# Reading a nanobody interface, one round at a time

The target, a DUF4286 family protein from Alphaproteobacteria: MAEYKLLVLSNPVDGQDEEFNHWYDTVHLPDVLAVDGVVGAERFRLLSGDRWRYLAIYSLECDDPASVEAELMARAGTERMQMSAAFNLSDFFMGSAQSLAPYRPA

The starting binder, a nanobody: EVQLVESGGGLVQPGGSLRLSCAASGGFFGIPAIGWFRQAPGKEREFVAAINLRYGITAYADSVKGRFTISADNSKNTAYLQMNSLKPEDTAVYYCAKIEDGEPVDWGQGTLVTVSS

Folding the sequences together gives this model.
Amino acid sequence: MAEYKLLVLSNPVDGQDEEFNHWYDTVHLPDVLAVDGVVGAERFRLLSGDRWRYLAIYSLECDDPASVEAELMARAGTERMQMSAAFNLSDFFMGSAQSLAPYRPA
Amino acid sequence: EVQLVESGGGLVQPGGSLRLSCAASGGFFGIPAIGWFRQAPGKEREFVAAINLRYGITAYADSVKGRFTISADNSKNTAYLQMNSLKPEDTAVYYCAKIEDGEPVDWGQGTLVTVSS
Repeated sequence: MAEYKLLVLSNPVDGQDEEFNHWYDTVHLPDVLAVDGVVGAERFRLLSGDRWRYLAIYSLECDDPASVEAELMARAGTERMQMSAAFNLSDFFMGSAQSLAPYRPA
Repeated sequence: EVQLVESGGGLVQPGGSLRLSCAASGGFFGIPAIGWFRQAPGKEREFVAAINLRYGITAYADSVKGRFTISADNSKNTAYLQMNSLKPEDTAVYYCAKIEDGEPVDWGQGTLVTVSS
């Protein structure tokens, strides 16, 4: 197994930030962590840029991050991972990443 | 130009089922998501369900979770709303719309659903 990050950039539906964040923190994060290979999560509010307001970074431990992404997509919207009406389904980004060599002082 | 046409509304008894259709005459190409909304007499139009057309991810209003299912058939350029366990409070005119940038646009004309004994 290797370590990866899964990044989700998203928006609330306009005017629904409170509902979006409540659902994300109390419902969505637990559901995502229930997927095999997802071992941690941290959420951020973006301070710059104008396309997305929120970022979620998940830590993955798995053989194939594409399989984790496929499982997330298969669950999203089902009873196993109920989505909020406050989540803007028309525009979001999801992608996984592998660490390149960390920069270290010589 | 994309036009959305709803069909499938009607009168049904409580506990019954209906399936609504939303056909896109110009096709689904370039449409990120489709949503169903409803408007009961004297109330504002409210969100019911939405589906992302690329990934199939769905979302539901709390009032319909577990009873309604949205789906899409891209080969037929049609989205569906399967409504089960219908209640009198589901009575409304149901509209579909394109969802772009989180906002419903290009509304259909609506189809009336009446749930009554």

The site consists mostly of target loops, with Met73 contributed by a helix. The binder's CDR2 loop covers a hydrophobic patch formed by target Met73, Ala76, Met83, Leu89 and Phe92, while CDR1 and CDR3 meet target Ser90. Residues are numbered sequentially along each chain, not by an antibody scheme.

Every structure and binding outcome here is a computer prediction, with no laboratory measurement behind it. Each round changes the binder, starting from the best design so far.

## 1. Position 99

Is proline in place of Ile99 predicted to undermine what the starting design does well?

Result: No, it builds on it, and the change is kept.

In CDR3, Ile99 only grazes target Ser90, whereas proline rests against it. Binder Asn52 gains contact with target Phe92, and framework Lys65 hydrogen-bonds to target Gln82. Binder Asp101 and Gly102 lose backbone hydrogen bonds to target Ser90 and Asn88 respectively, but Asp101 also escapes the like charge of target Asp91. Proline restricts the backbone and may settle the loop more favorably.

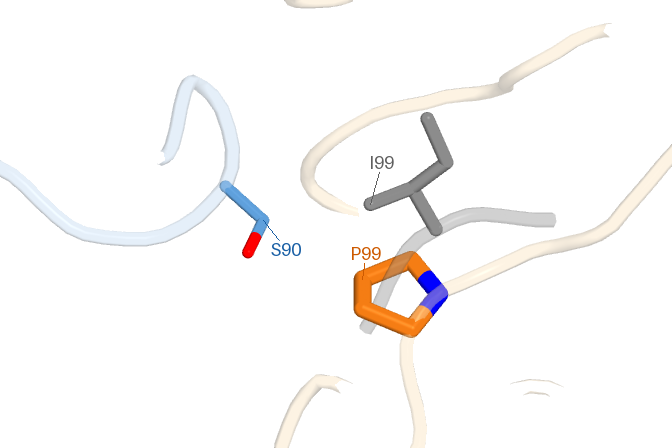
Proline in place of Ile99 beside target Ser90, with the old side chain gray, the new one orange and the target's residues blue. The close-ups each come from a single predicted structure, whose polar contacts are dashed; a bond that most other predictions lack is treated as absent in the text.

## 2. Position 55

Does phenylalanine in place of Tyr55 improve predicted binding?

Result: No, it stays about the same, and Tyr55 remains.

Either ring at this CDR2 position lies against target Met73 and Phe92. Tyrosine's hydroxyl, the only difference between them, appears dispensable.

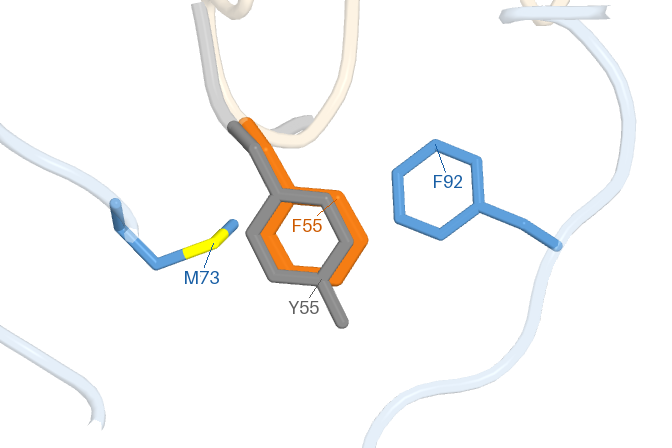
Phenylalanine in place of Tyr55, with target Met73 and Phe92.

## 3. Positions 55, 57 and 59

Should you expect a boost in binding from glutamate in place of Tyr55, aspartate in place of Ile57 and methionine in place of Ala59?

Result: No, expect a steep decline. The changes are dropped.

The variant has no reliable pose, so we must reason from the old contacts. Binder Ile57 nestles among target Met73, Ala76, Leu89 and Phe92, Tyr55 covers two of those, and Ala59 touches target Met83. Burying two acids on this greasy patch would probably be costly, though the three effects cannot be separated.

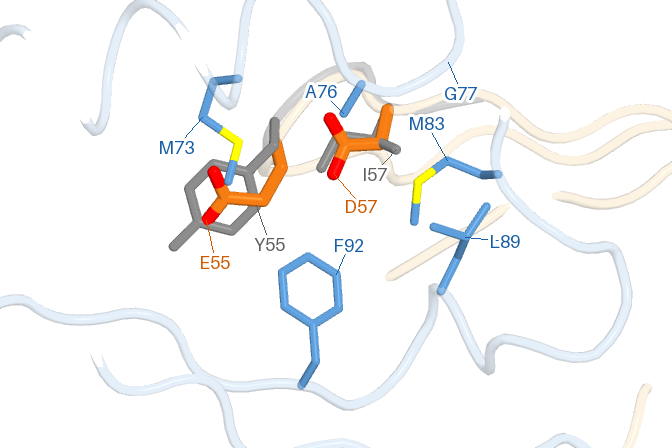
Aspartate in place of Ile57 and glutamate in place of Tyr55, overlaid on the earlier pose near target Met73, Leu89 and Phe92.

## 4. Positions 52 and 57

With tyrosine in place of Asn52 and leucine in place of Ile57, is the modelled binding tighter or looser?

Result: Much looser, so neither is kept.

No convincing complex emerges. Binder Asn52 ordinarily hydrogen-bonds to the backbone of target Leu89 and touches Leu89 and Phe92. Tyrosine may be too large for that role, and leucine, though hydrophobic, branches differently from isoleucine. Either could spoil the fit.

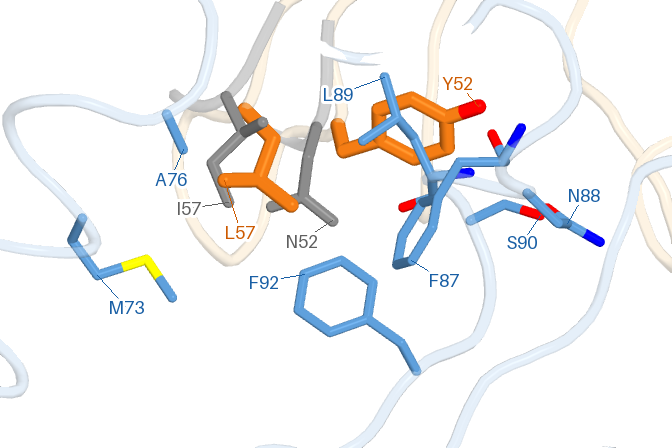
Tyrosine in place of Asn52 and leucine in place of Ile57, overlaid on the earlier pose near target Met73, Leu89 and Phe92.

## 5. Position 55

Does asparagine in place of Tyr55 undermine the predicted interface?

Result: Yes, severely, and it is discarded.

This one change leaves the binder's placement uncertain. Since phenylalanine serves as well as tyrosine, the likely problem is that a short polar amide cannot cover target Met73 and Phe92 as a ring does.

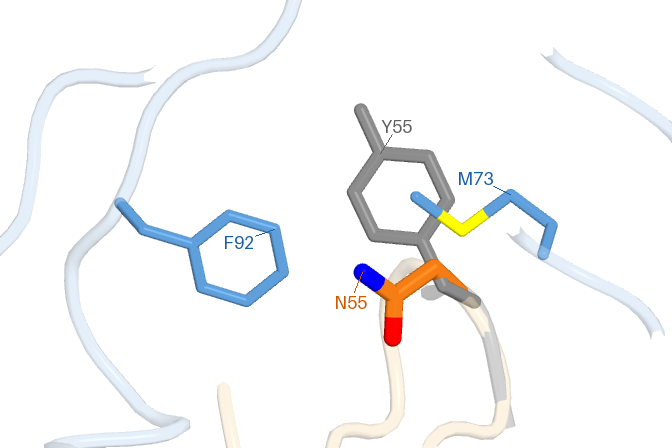
Asparagine in place of Tyr55, overlaid on the earlier pose with target Met73 and Phe92.

## 6. Positions 52, 55 and 58

Do phenylalanine in place of Asn52, valine in place of Tyr55 and isoleucine in place of Thr58 strengthen predicted binding?

Result: No, it is far worse, and all are set aside.

There is no dependable pose to inspect. Binder Thr58 normally hydrogen-bonds to the backbone of target Gly77, as Asn52 does to that of Leu89. Their nonpolar replacements cannot offer those bonds, and valine has less reach than a ring. Any of these losses may matter.

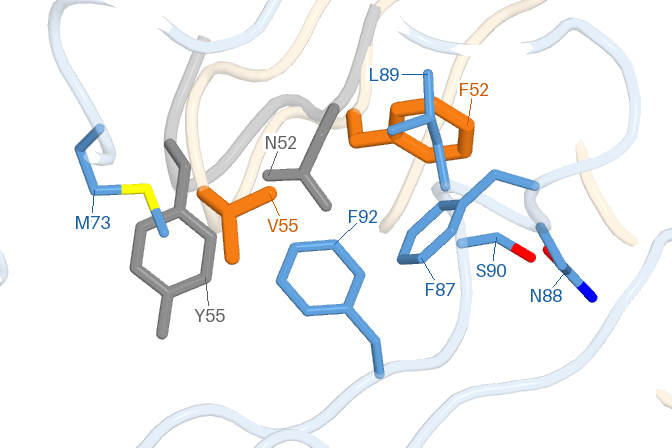
Phenylalanine in place of Asn52 and valine in place of Tyr55, overlaid on the earlier pose near target Met73, Leu89 and Phe92.

## 7. Positions 55 and 57

Should you expect phenylalanine in place of Tyr55, with tyrosine in place of Ile57, to boost binding?

Result: No, expect a large drop. Both are rejected.

The binder finds no clear position. Phenylalanine alone is harmless in round 2, which points to Tyr57. Its ring probably overfills the space isoleucine occupies among target Met73, Ala76, Leu89 and Phe92.

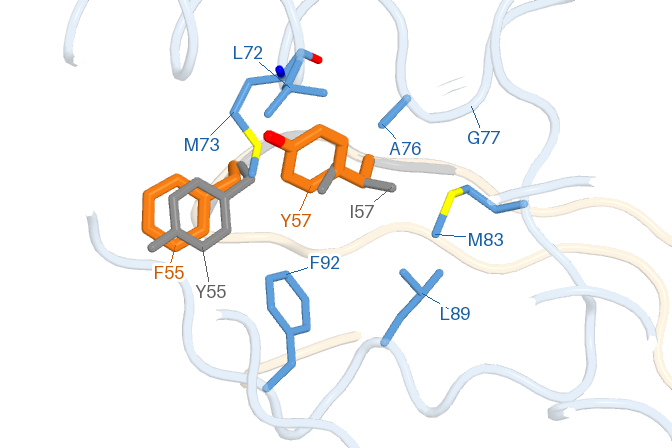
Tyrosine in place of Ile57 and phenylalanine in place of Tyr55, overlaid on the earlier pose near target Met73, Ala76, Leu89 and Phe92.

## 8. Positions 28, 52 and 99

Is predicted binding tighter or looser with leucine in place of Phe28, proline in place of Asn52 and isoleucine in place of Pro99?

Result: Far looser, and nothing carries forward.

Phe28, in CDR1, has no lasting target contact to lose. Proline at 52 lacks the amide that bonds to target Leu89, and isoleucine at 99 reverses round 1. These two are the natural suspects, but no trustworthy pose is available to confirm it.

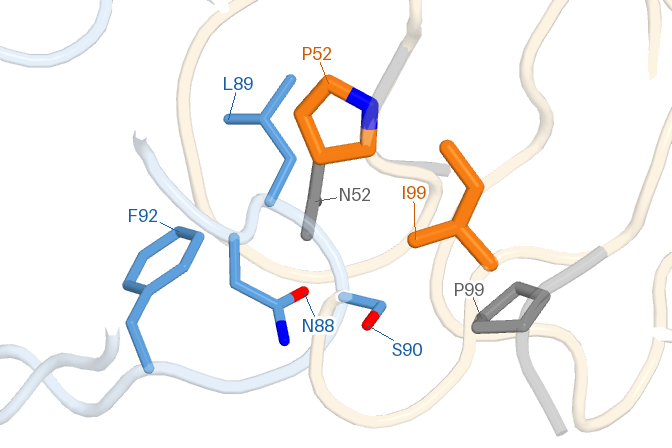
Proline in place of Asn52 and isoleucine in place of Pro99, overlaid on the earlier pose near target Leu89, Ser90 and Phe92.

## 9. Position 55

Does proline in place of Tyr55 undermine the modelled binding?

Result: Yes, badly, so tyrosine stays.

The complex becomes ill-defined. Proline's small ring probably cannot span target Met73 and Phe92 as an aromatic one does, and it may also distort CDR2.

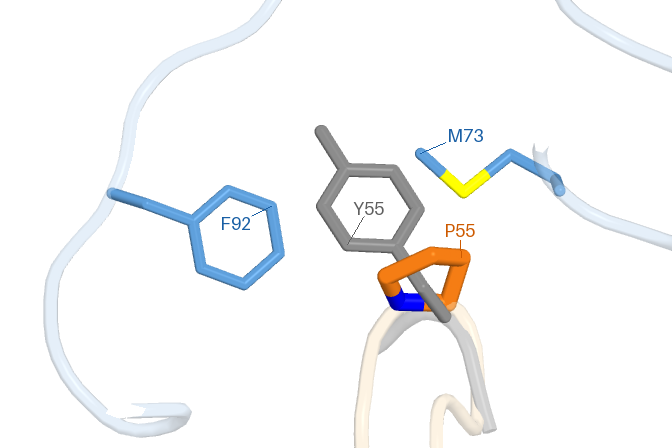
Proline in place of Tyr55, overlaid on the earlier pose with target Met73 and Phe92.

## 10. Positions 32 and 99

Do asparagine in place of Pro32 and isoleucine in place of Pro99 improve predicted binding?

Result: No, it is worse, and both prolines stay.

In CDR1, Asn32 keeps proline's contact with target Ser90 and adds a hydrogen bond to its backbone. Ile99 again only brushes Ser90. The two CDR3 backbone bonds lost in round 1 return, along with binder Asp101's closeness to target Asp91. The reversal could explain the decline, so Asn32 cannot be judged separately. Extra hydrogen bonds do not guarantee a better design.

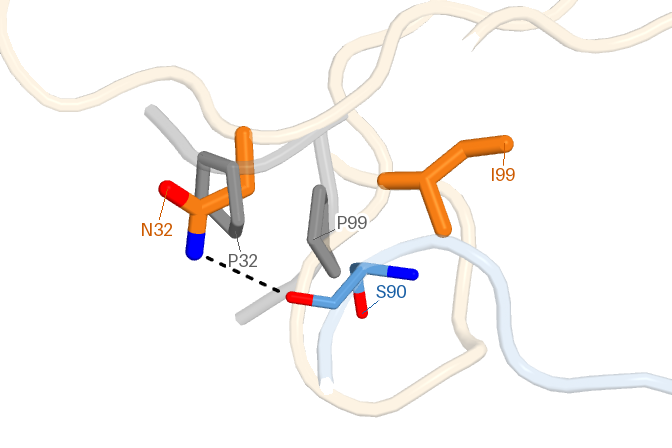
Asparagine in place of Pro32 and isoleucine in place of Pro99, with target Ser90.

## 11. Positions 32 and 52

Should you expect a boost in binding from aspartate in place of Pro32 and tyrosine in place of Asn52?

Result: No, expect a sharp decline. Neither is adopted.

As in round 4, a variant carrying Tyr52 lacks a reliable pose, perhaps because it loses the bond to target Leu89. Aspartate also puts a charge where proline rests on target Ser90, so the blame may be shared.

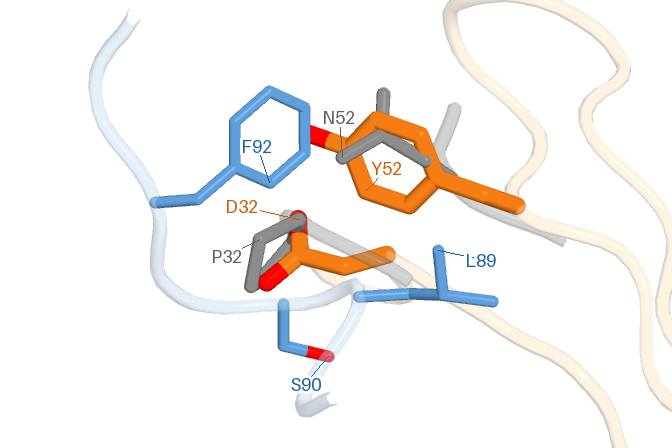
Tyrosine in place of Asn52 and aspartate in place of Pro32, with target Leu89, Ser90 and Phe92.

## 12. Positions 57, 59 and 103

Do valine in place of Ile57, tyrosine in place of Ala59 and isoleucine in place of Glu103 make a tighter or looser predicted binder?

Result: A much looser one, which is discarded.

The binder's position is unresolved. Valine may underfill the hydrophobic patch, while tyrosine may crowd target Met83 where alanine fits. Glu103, in CDR3, has no persistent contact at this stage, making it a less obvious cause.

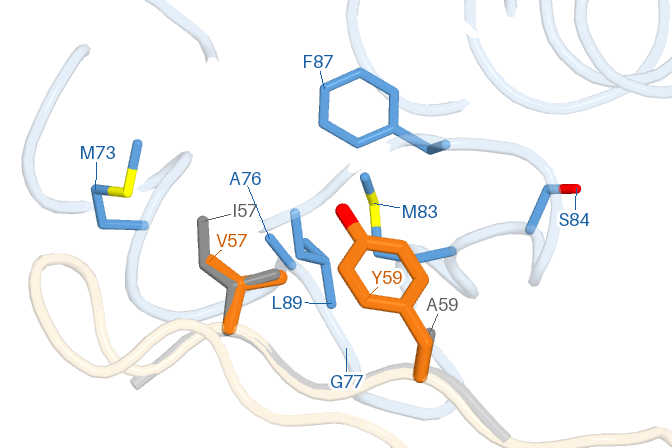
Tyrosine in place of Ala59 and valine in place of Ile57, overlaid on the earlier pose near target Met73, Met83 and Leu89.

## 13. Positions 101 and 105

Do glycine in place of Asp101 and aspartate in place of Val105 undermine predicted binding?

Result: No, they build on it, and both join the best design so far.

Binder Asp101 only skims target Asp14, and neither new CDR3 residue holds a contact. However, binder Glu100 gains a hydrogen bond to target Ser90. Glycine may let the loop adjust, or remove a mild repulsion, but the credit belongs to the pair.

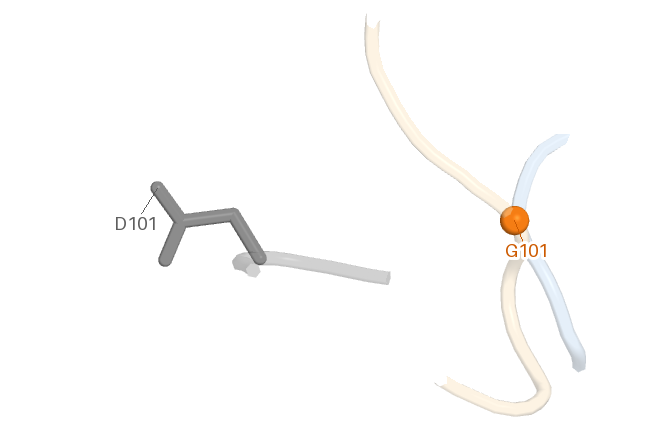
Glycine in place of Asp101, with the old binder overlaid on the new pose and no target residue near enough to draw.

## 14. Positions 55 and 100

Do phenylalanine in place of Tyr55 and methionine in place of Glu100 strengthen predicted binding?

Result: No, it weakens, and both are dropped.

Phe55 preserves the contacts with target Met73 and Phe92. Met100 touches target Val13 as glutamate does, but loses the hydrogen bond to Ser90. Given round 2, that lost bond is the likelier cause.

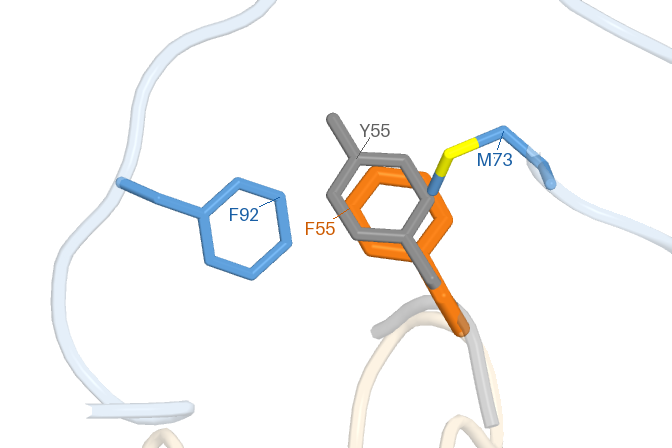
Phenylalanine in place of Tyr55, shown against target Met73 and Phe92.

## 15. Positions 33, 50 and 99

Should you expect tyrosine in place of Ala33, phenylalanine in place of Ala50 and glutamine in place of Pro99 to boost binding?

Result: No, expect a large decline. None is kept.

No credible pose remains. Binder Ala33 sits against target Leu89 and Ser90, and Ala50 lightly touches Leu89, so two large rings may leave that loop no room. Losing Pro99, now only just touching Ser90, could also reshape CDR3.

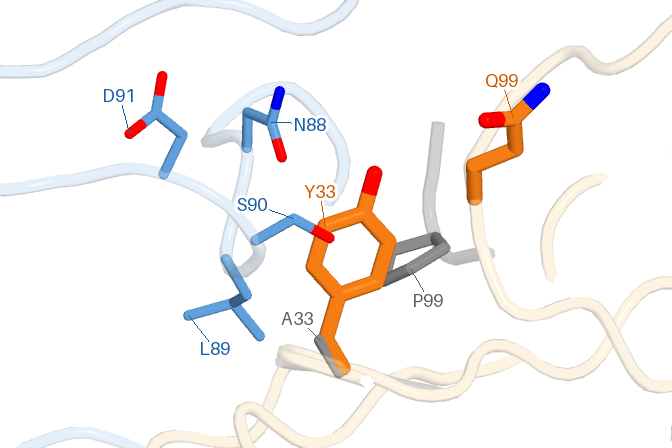
Tyrosine in place of Ala33 and glutamine in place of Pro99, overlaid on the earlier pose near target Leu89 and Ser90.

## 16. Positions 28, 29 and 102

With leucine in place of Phe28, serine in place of Phe29 and asparagine in place of Gly102, is predicted binding tighter or looser?

Result: Tighter, and all three carry forward.

None of these positions keeps a target contact before or after, so contacts do not explain the gain. An indirect effect on the shape of CDR1 or CDR3 is possible.

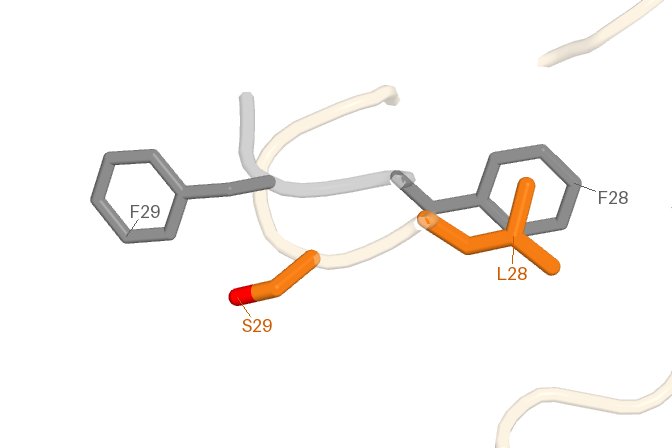
Leucine in place of Phe28 and serine in place of Phe29, with no target residue near enough to draw.

## 17. Positions 33 and 58

Do serine in place of Ala33 and tyrosine in place of Thr58 undermine the predicted interface?

Result: Yes, greatly, so both are set aside.

Ser33 adds hydrogen bonds to target Ser90 but no longer touches Leu89. Tyr58 lies against target Gly77 and Thr78 without threonine's bond to the Gly77 backbone. Binder Asn52 also stops packing against Leu89 and Phe92. The new contacts apparently cannot repay these losses.

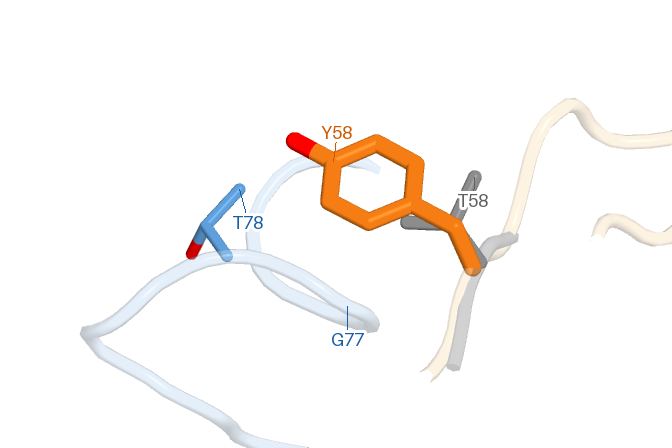
Tyrosine in place of Thr58, with target Gly77 and Thr78.

## 18. Positions 58, 99 and 100

Do valine in place of Thr58, valine in place of Pro99 and leucine in place of Glu100 improve predicted binding?

Result: No, it is far worse, and the changes are dropped.

Val58 matches threonine's shape and touches target Gly77, but has no hydroxyl to bond with. Val99, like proline, only grazes target Ser90. Leu100 gives up glutamate's bond to Ser90 and its contacts with target Val13 and Asn88. Binder Gly101 gains backbone bonds to Asn88 and Ser90, and Asn102 meets target Asp14, yet binder Ala33 and Asn52 stop packing against Leu89. Several losses probably combine.

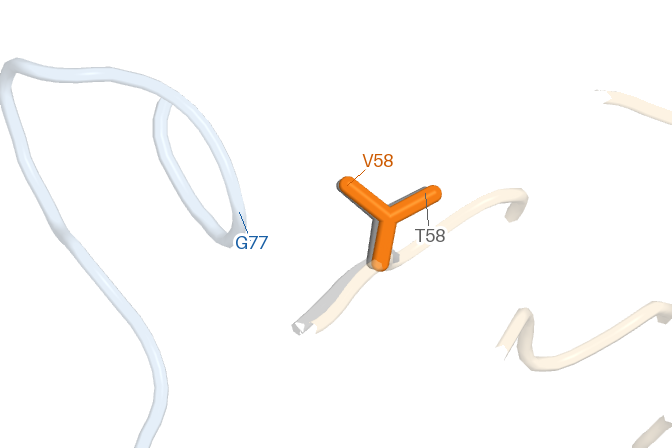
Valine in place of Thr58, with target Gly77.

## The final design

The best design overall comes from round 16: EVQLVESGGGLVQPGGSLRLSCAASGGLSGIPAIGWFRQAPGKEREFVAAINLRYGITAYADSVKGRFTISADNSKNTAYLQMNSLKPEDTAVYYCAKPEGNEPDDWGQGTLVTVSS

It carries Leu28, Ser29, Pro99, Gly101, Asn102 and Asp105. Its predicted binding is far better than the starting design's, although confidence in the modelled interface is only moderate.

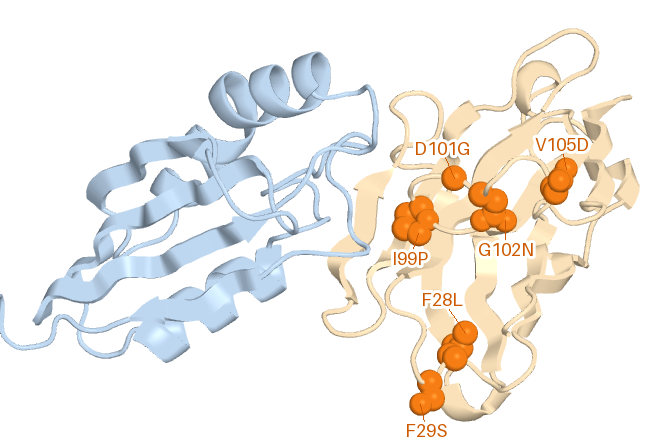
The whole final complex, with the target pale blue, the binder pale orange and the side chains that differ from the start as orange spheres.

## What this target wants

The predictions favor a closely fitted CDR2 over target Met73, Ala76, Leu89 and Phe92. The clearest preference is for an aromatic ring at binder position 55, either tyrosine or phenylalanine. Isoleucine at 57 and small residues at 33 and 59 also appear to suit the site, though these are only changed in combinations.

Around that patch, the favored design keeps polar partners: binder Asn52 for the backbone of target Leu89, Thr58 for the backbone of Gly77, Glu100 for Ser90 and Lys65 for Gln82. Binder Pro32 rests on target Ser90, framework Phe47 rests on target Ala85, and proline is preferred to isoleucine at 99.

The predictions argue against acids on the hydrophobic patch, asparagine or proline at 55, bulky rings at 33, 52, 57 or 59, and trading those polar partners for greasy side chains. They favor leaving the CDR2 contacts intact and adjusting CDR3 and the part of CDR1 that lies off the interface.